# Substitutions in an antibody Fv against a DksA C4-type domain-containing protein

Target, a DksA C4-type domain-containing protein or one domain of it: MSEPGILLTARALVLHDLAARGFDDAVTVSALEDAVAERQWWLDQWPDGAEHIAGLVAQDMQDRLTDSGVRWPRCTACDDLNDHELRIEPELGPDPHWVCERAGISVSRLGQLT

Starting Fv: VH: QVQLQESGPGLVKPSETLSLTCTVSGFSVKDRIWHWVRQAPGKGLEWLGVIIGSGDTMYNTPFTSRLTISVDTSKNQFSLKLSSVTAADTAVYYCARERRFSLDHWGQGTLVTVSS VL: EIVLTQSPDFQSVTPKEKVTITCRASQSVGSMLHWYQQKPDQSPKLLIKHANQLVSGIPSRFSGSGSGTDFTLTINSLEAEDAATYYCQQGRGIPLTFGQGTKLEIK

Modelled complex:
Amino acid sequence: MSEPGILLTARALVLHDLAARGFDDAVTVSALEDAVAERQWWLDQWPDGAEHIAGLVAQDMQDRLTDSGVRWPRCTACDDLNDHELRIEPELGPDPHWVCERAGISVSRLGQLT
Amino acid sequence: QVQLQESGPGLVKPSETLSLTCTVSGFSVKDRIWHWVRQAPGKGLEWLGVIIGSGDTMYNTPFTSRLTISVDTSKNQFSLKLSSVTAADTAVYYCARERRFSLDHWGQGTLVTVSS
Amino acid sequence: EIVLTQSPDFQSVTPKEKVTITCRASQSVGSMLHWYQQKPDQSPKLLIKHANQLVSGIPSRFSGSGSGTDFTLTINSLEAEDAATYYCQQGRGIPLTFGQGTKLEIK
């Protein structure tokens, strides 16, 4: 897969999951474009890092939203009534998943949140 | 909480190999991005290189022929070897974790002196 | 390689004063410019990430601004504990590079 295809795929997966939780406004989409551009620049320097891109973009967006006081993605899969977010697993590697650490379960693959 | 601790010999003879280990606690070493940075006494910070848990590395250009960074997932450690050292390699060596292109956790640092 | 040049190299300041440290990049780094504080015999500590984002636990008297090539770290009301050396770091390109440092001392 070419470099543009890898980043385009990562963008699509993360955008889907942002939209699944109602974060598809212009400000959030612009932040996603910035996160993708940061990882495009990173991948240009480190082409062998391609398999990590989708998970890293997801984590970058999670950090950006946390920095603005937004918890994403909110866990809806467990009985814990305290608000908490899912975590990407593995943080580096192919095929990242959203995981609820409190219940010890994999909720979905990245790009498949409902 | 991530904690990083450098270890290794504090004194290395010229022309020999400097060898350091960073022990990681709080996260699996394979799941994060790890850096080595050094600081000569009274000088600024110099980036040496980066490793991801799969073993893929990138090194700062002056060090590409002398530097090896590696990971040992069974011990939850990553390591640095710098060959053919001179007095110019005397420095405090830091291991650090990256998040979003910044280094948000650092070890305490270990001084390595290159001297006959 | 992206060179970062800080100014000033050294500044002696009175408590409660406002301090401004600048960092200039040899080419654009966008917002991927970070600030660290290093006290004597300690490792660096991340203060500001991505030009203007204050790290959790860092006092609000610290702030950052800028984008592209020109960046500023500001300490609004200096406290004695802020005596340290401050470094900028760019994350846009490999190799990662640091500014040469700015040492602040308290009068």
């Amino acid at each position: 897969m070419s470099e543009p295809g890898i980043l385009l795929t990562a963008r699509a997966l993360v955008l889907h999951d942002l939209a699944a939780r109602g974060f598809d406004d212009a400000v959030t989409v612009s932040a996603l474009e910035d996160a993708v551009a940061e990882r495009q620049w990173w991948l240009d320097q480190w082409p062998d890092g391609a398999e990590h891109i989708a998970g890293l973009v997801a984590q970058d967006m999670q950090d950006r939203l946390t920095d603005s006081g937004v918890r994403w993605p909110r866990c809806t899969a467990c009985d814990d009534l305290n608000d908490h977010e899912l975590r990407i697993e593995p943080e580096l590697g192919p095929d990242p998943h959203w995981v609820c650490e409190r219940a010890g379960i994999s909720v979905s693959r990245l790009g498949q949140l409902t | 909480q991530v904690q990083l601790q450098e270890s290794g010999p504090g004194l290395v003879k010229p022309s020999e190999t400097l060898s350091l280990t960073c022990t990681v606690s709080g996260f699996s070493v394979k799941d994060r991005i790890w850096h080595w940075v050094r600081q000569a006494p009274g000088k600024g910070l110099e980036w040496l290189g980066v490793i991801i848990g799969s073993g893929d590395t990138m090194y700062n250009t002056p060090f590409t022929s002398r530097l090896t960074i590696s990971v040992d997932t069974s011990k939850n450690q990553f390591s640095l070897k710098l060959s053919s050292v001179t007095a110019a390699d005397t420095a405090v060596y830091y291991c650090a974790r990256e998040r979003r292109f910044s280094l948000d956790h650092w070890g305490q640092g270990t001084l390595v002196t290159v001297s006959s | 390689e992206i060179v970062l040049t800080q100014s000033p190299d050294f500044q002696s300041v009175t408590p409660k004063e406002k301090v401004t440290i600048t960092c200039r990049a040899s080419q654009s780094v966008g917002s991927m410019l970070h600030w660290y504080q290093q006290k004597p015999d300690q490792s660096p500590k991340l203060l500001i990430k991505h030009a203007n984002q204050l790290v959790s636990g860092i006092p609000s008297r610290f702030s950052g601004s800028g984008s592209g090539t020109d960046f500023t770290l500001t300490i609004n009301s200096l406290e004695a504990e802020d005596a340290a050396t401050y470094y900028c770091q760019q994350g846009r390109g490999i190799p990662l590079t640091f500014g040469q440092g700015t040492k602040l001392e308290i009068k």

The site is mostly helical. It includes target tryptophans W41, W42 and W46, an acidic stretch with D60, D63 and D67, and a loop carrying E91 and L92. HC and LC mark the binder's heavy and light chains, each numbered sequentially rather than by an antibody scheme. All structures and binding effects here are computed predictions, not laboratory measurements.

Each mutant is built on and compared with the current lead, initially the starting Fv.

## LC R92L

Predicted affinity decreases with LC R92L. In CDR-L3, the arginine rests against target W41. Leucine keeps that contact and adds target E38, so the cost may come from removing a positive charge near an acidic residue.

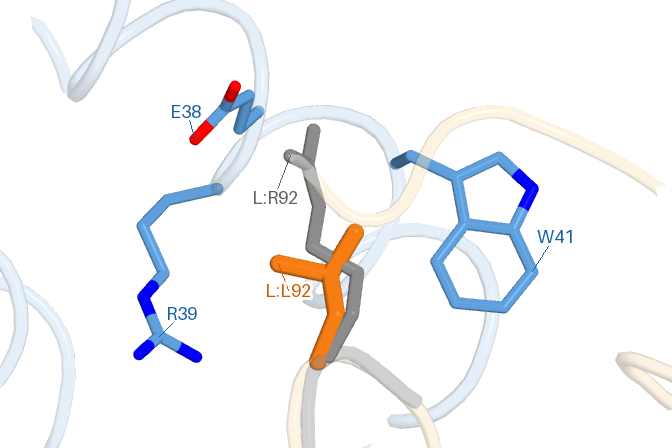
LC R92L near target E38, R39 and W41 (blue), with the old side chain (gray) overlaid on the pose of the new one (orange). Throughout, dashed lines are the polar contacts of just the one model drawn; the description keeps to bonds found in a majority of the models.

## HC D56T and HC F101P

Combining HC D56T with HC F101P brings a large predicted loss. In the current lead, HC D56 in CDR-H2 touches target W46, while HC F101 in CDR-H3 lies against target E38, R39 and W42. The mutant cannot be placed reliably on the target. Proline removes an aromatic ring and restricts the backbone, a plausible cause, but neither substitution is tested alone.

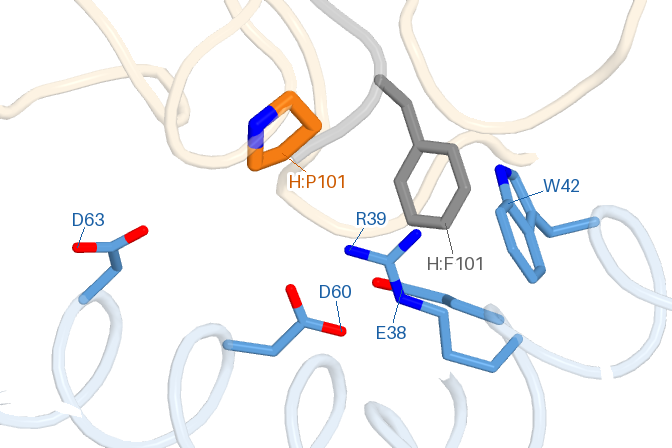
HC F101P with target E38, R39, W42, D60 and D63.

## LC R92Y

The LC R92Y mutant is predicted to bind worse. Tyrosine still meets target W41, but contacts shift elsewhere. HC R100 loses its salt bridge to target D67, LC M32 leaves target E38, and HC R97 and HC R99 approach the similarly charged target R87. A new salt bridge from HC R32 to target E89 apparently fails to compensate.

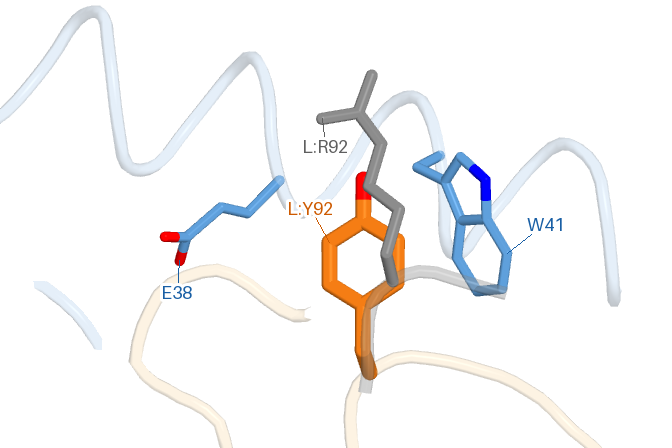
LC R92Y beside target E38 and W41.

## LC R92W

LC R92W is expected to give a weaker binder. Tryptophan stays against target W41 and adds a backbone hydrogen bond to it. These contacts do not explain the loss, though the positive charge is again missing.

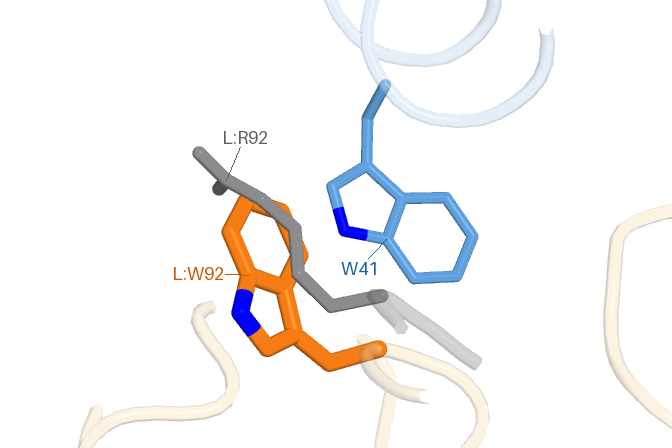
LC R92W and target W41.

## HC F101Y

With HC F101Y, predicted affinity decreases. Tyrosine keeps the ring's contacts with target R39 and W42 and hydrogen-bonds to that arginine, but loses target E38. Accommodating a polar hydroxyl here may cost more than the hydrogen bond returns.

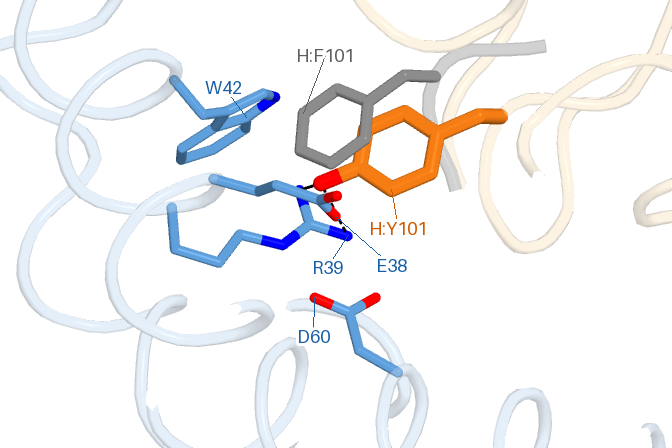
HC F101Y among target E38, R39, W42 and D60.

## LC L96Y

LC L96Y gives a predicted gain and becomes the current lead. Neither side chain at this CDR-L3 position touches the target consistently, so direct contacts offer no explanation. The position typically lies where the variable domains meet, and tyrosine might support the binding loops from there.

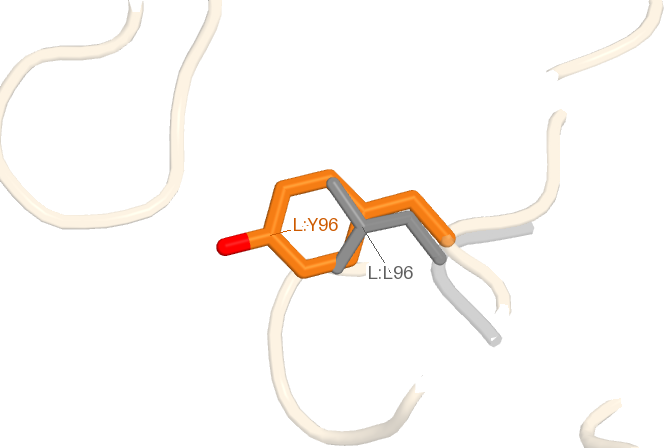
LC L96Y, with no target residue near enough to show.

## HC R100H

HC R100H produces a predicted loss. This CDR-H3 arginine forms salt bridges with target D63 and D67, despite sitting near target R64. Histidine contacts target Q59 and hydrogen-bonds to target D60 and D63, but the salt bridges disappear. A shorter, mostly neutral side chain probably suits this acidic stretch less well.

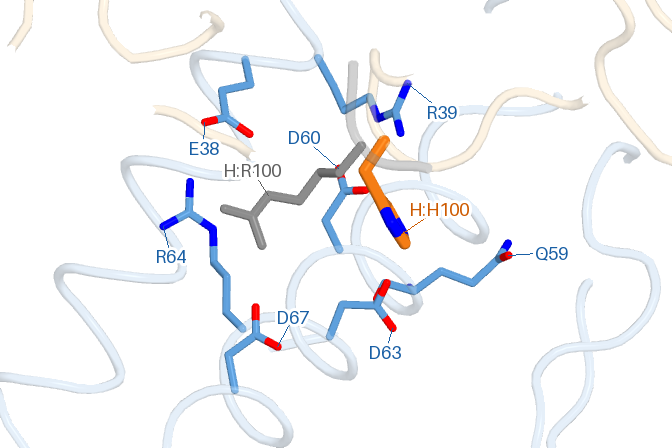
HC R100H with target residues including Q59, D60, D63, R64 and D67.

## HC V50L and HC S54T

The mutant carrying HC V50L and HC S54T, both in CDR-H2, is predicted to bind worse. Leucine meets target W46 as valine does. Serine only grazes target H52, and threonine adds an equally faint contact with target L92. Such small differences reveal neither the cause nor the substitution responsible.

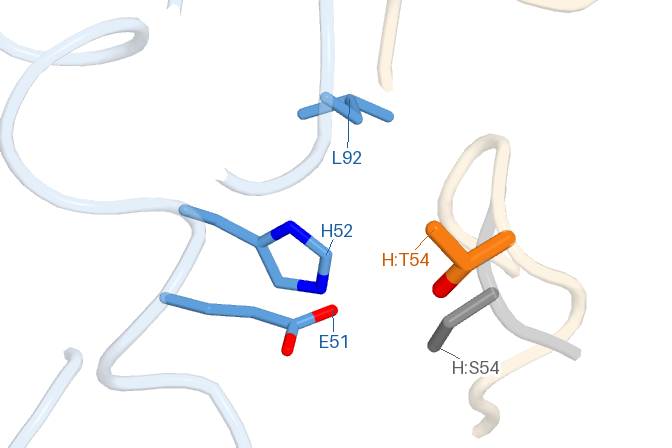
HC S54T near target E51, H52 and L92.

## HC I52L

Predicted affinity increases with HC I52L, which is carried forward. In the current lead, this CDR-H2 isoleucine contacts target W46. Leucine reaches target W42 as well, and HC M58 settles against target Q45. Moving the branch point outward seems to fit the same hydrophobic volume better against the tryptophans.

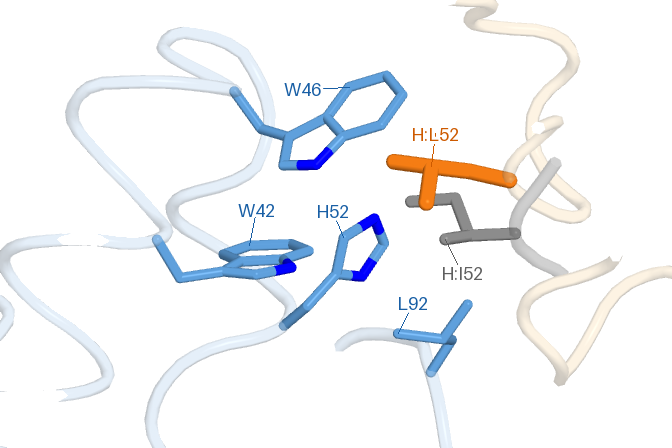
HC I52L with target W42, W46, H52 and L92.

## LC R92K

LC R92K leaves predicted affinity about the same, so arginine stays. Both side chains lie against target W41. Since lysine is tolerated where leucine, tyrosine and tryptophan are not, positive charge looks like the useful feature, perhaps through attraction to the aromatic ring or nearby acidic groups.

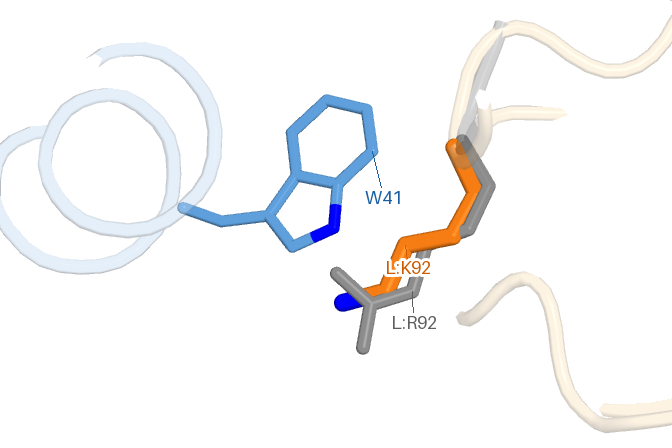
LC R92K next to target W41.

## HC D31M and HC F101N

Together, HC D31M and HC F101N are expected to make a far weaker binder. HC D31 in CDR-H1 sits near the similarly charged target E89 and shares a backbone hydrogen bond with target L92. HC F101 covers target E38, R39 and W42. No dependable bound structure emerges for the mutant. Losing the phenylalanine is again a suspect, but the accompanying substitution prevents a firm assignment.

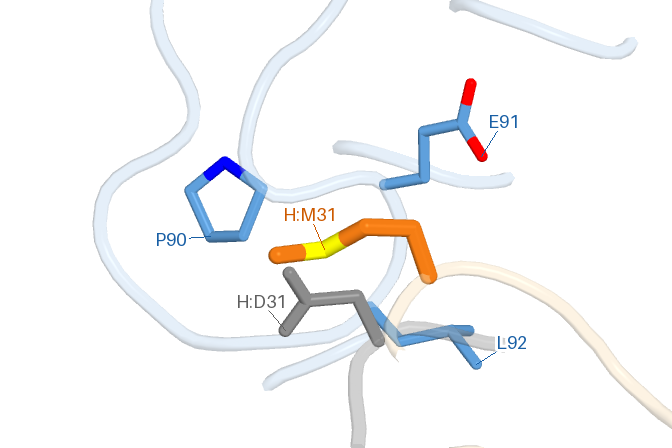
HC D31M beside target P90, E91 and L92.

## HC R32K and LC G93L

Pairing HC R32K with LC G93L yields a predicted gain, and both join the current lead. In CDR-H1, lysine keeps arginine's salt bridge to target E91, loses the one to target E89 and remains near target R87. In CDR-L3, leucine just brushes target Q45, as glycine does. HC R100 also stops resting on target D63. The contacts do not account for the gain, and either substitution could be behind it.

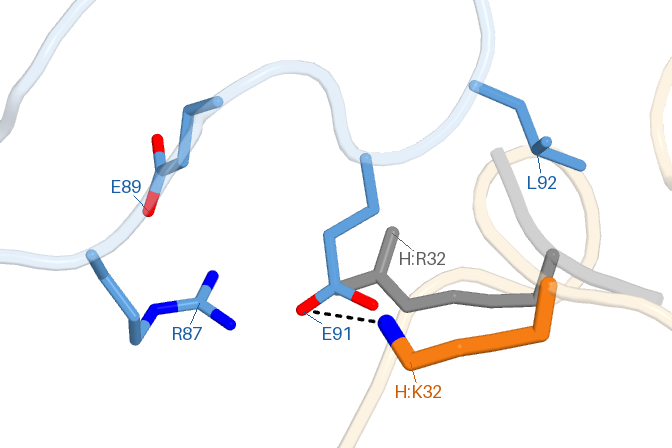
HC R32K with target R87, E89, E91 and L92.

## HC D56P

The HC D56P mutant is predicted to bind about as well as the current lead and is not kept. Proline retains target W46 and adds target D48, while HC S54 gains a hydrogen bond to target H52. Charge repulsion seems merely to move: HC K32 leaves target R87 as HC D31 approaches target E89.

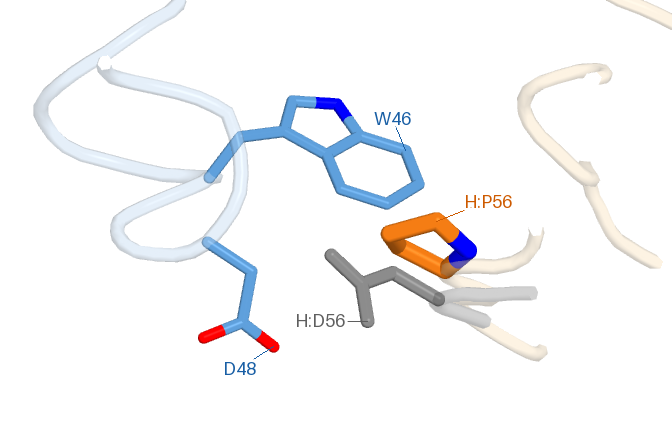
HC D56P near target W46 and D48.

## HC F27D and HC R99S

Predicted affinity decreases when HC F27D accompanies HC R99S. In CDR-H3, serine gives up arginine's packing and salt bridge with target D63, although HC R100 and framework residue LC K49 pair with that aspartate instead. Neither residue at HC position 27 contacts the target steadily, but replacing phenylalanine with a charge could disturb CDR-H1. The two effects cannot be separated.

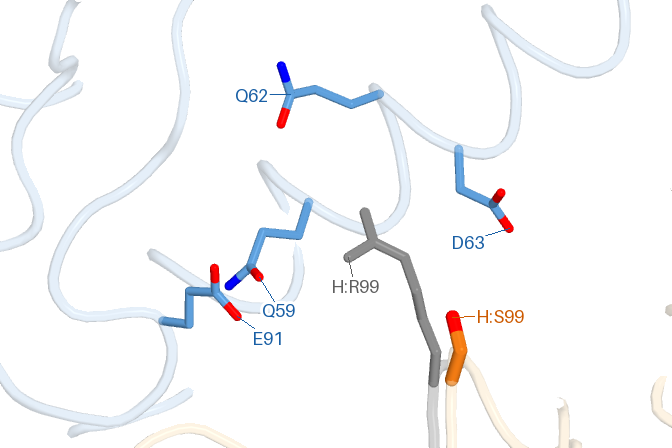
HC R99S with target Q59, Q62, D63 and E91.

## LC I94F

LC I94F makes no clear difference to predicted affinity, and isoleucine remains. Phenylalanine preserves this CDR-L3 position's packing and backbone hydrogen bond with target Q45 and extends to target W42 and W46. Contacts also rearrange around target D63, so local gains may be offset elsewhere.

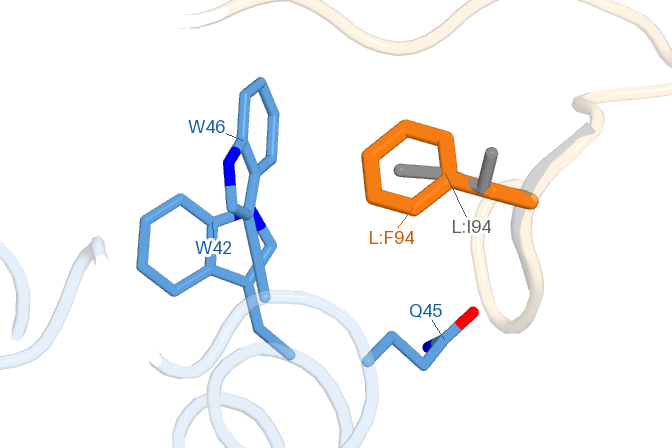
LC I94F against target W42, Q45 and W46.

## HC D56S and HC R99N

With HC D56S and HC R99N, predicted affinity is roughly unchanged, and neither is adopted. Serine stays against target W46 and hydrogen-bonds to it and to target D48. Asparagine loses the salt bridge to target D63, which HC R100 and LC K49 again take up. HC R99 may therefore be replaceable, or the serine may be masking its loss.

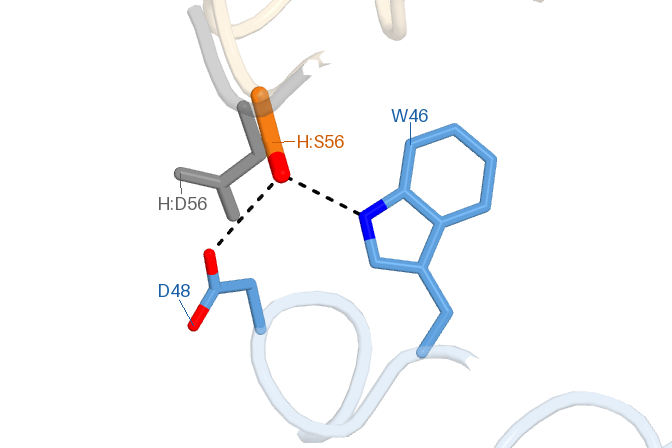
HC D56S beside target W46 and D48.

## The final design and what the predictions favor

The best design carries HC R32K, HC I52L, LC G93L and LC L96Y, and is predicted to bind far better than the starting Fv.

Final Fv: VH: QVQLQESGPGLVKPSETLSLTCTVSGFSVKDKIWHWVRQAPGKGLEWLGVILGSGDTMYNTPFTSRLTISVDTSKNQFSLKLSSVTAADTAVYYCARERRFSLDHWGQGTLVTVSS VL: EIVLTQSPDFQSVTPKEKVTITCRASQSVGSMLHWYQQKPDQSPKLLIKHANQLVSGIPSRFSGSGSGTDFTLTINSLEAEDAATYYCQQGRLIPYTFGQGTKLEIK

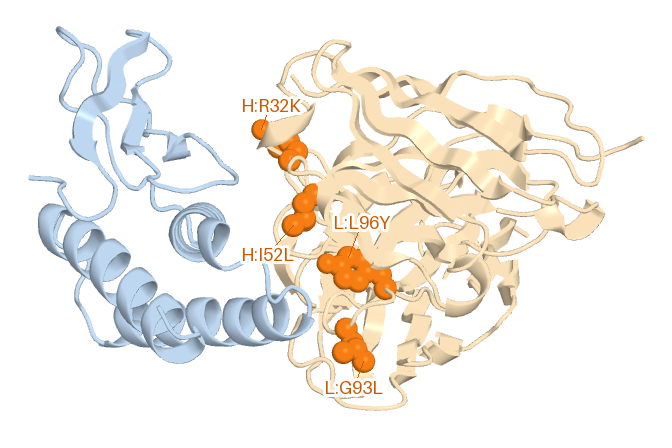
The final complex, with the target pale blue, the binder pale orange and the substituted side chains as orange spheres.

The predictions favor hydrophobic side chains against target W42 and W46, particularly leucine at HC 52 and phenylalanine at HC 101, with HC V50 and HC M58 alongside. Around them, they favor positive charge: arginine at HC 100 facing the acidic stretch, and arginine or lysine at LC 92 against target W41. Tyrosine at LC 96 helps, apparently indirectly, while HC K32, which pairs with target E91, is supported only in combination with LC L93. HC 56 and LC 94 tolerate some variety.

The predictions argue against uncharged residues at LC 92, histidine at HC 100 and replacing HC F101, even with tyrosine. They also disfavor HC V50L with HC S54T, and HC F27D with HC R99S. Extra contacts alone are a poor guide, since this target appears to reward a close hydrophobic fit bordered by well-placed positive charges.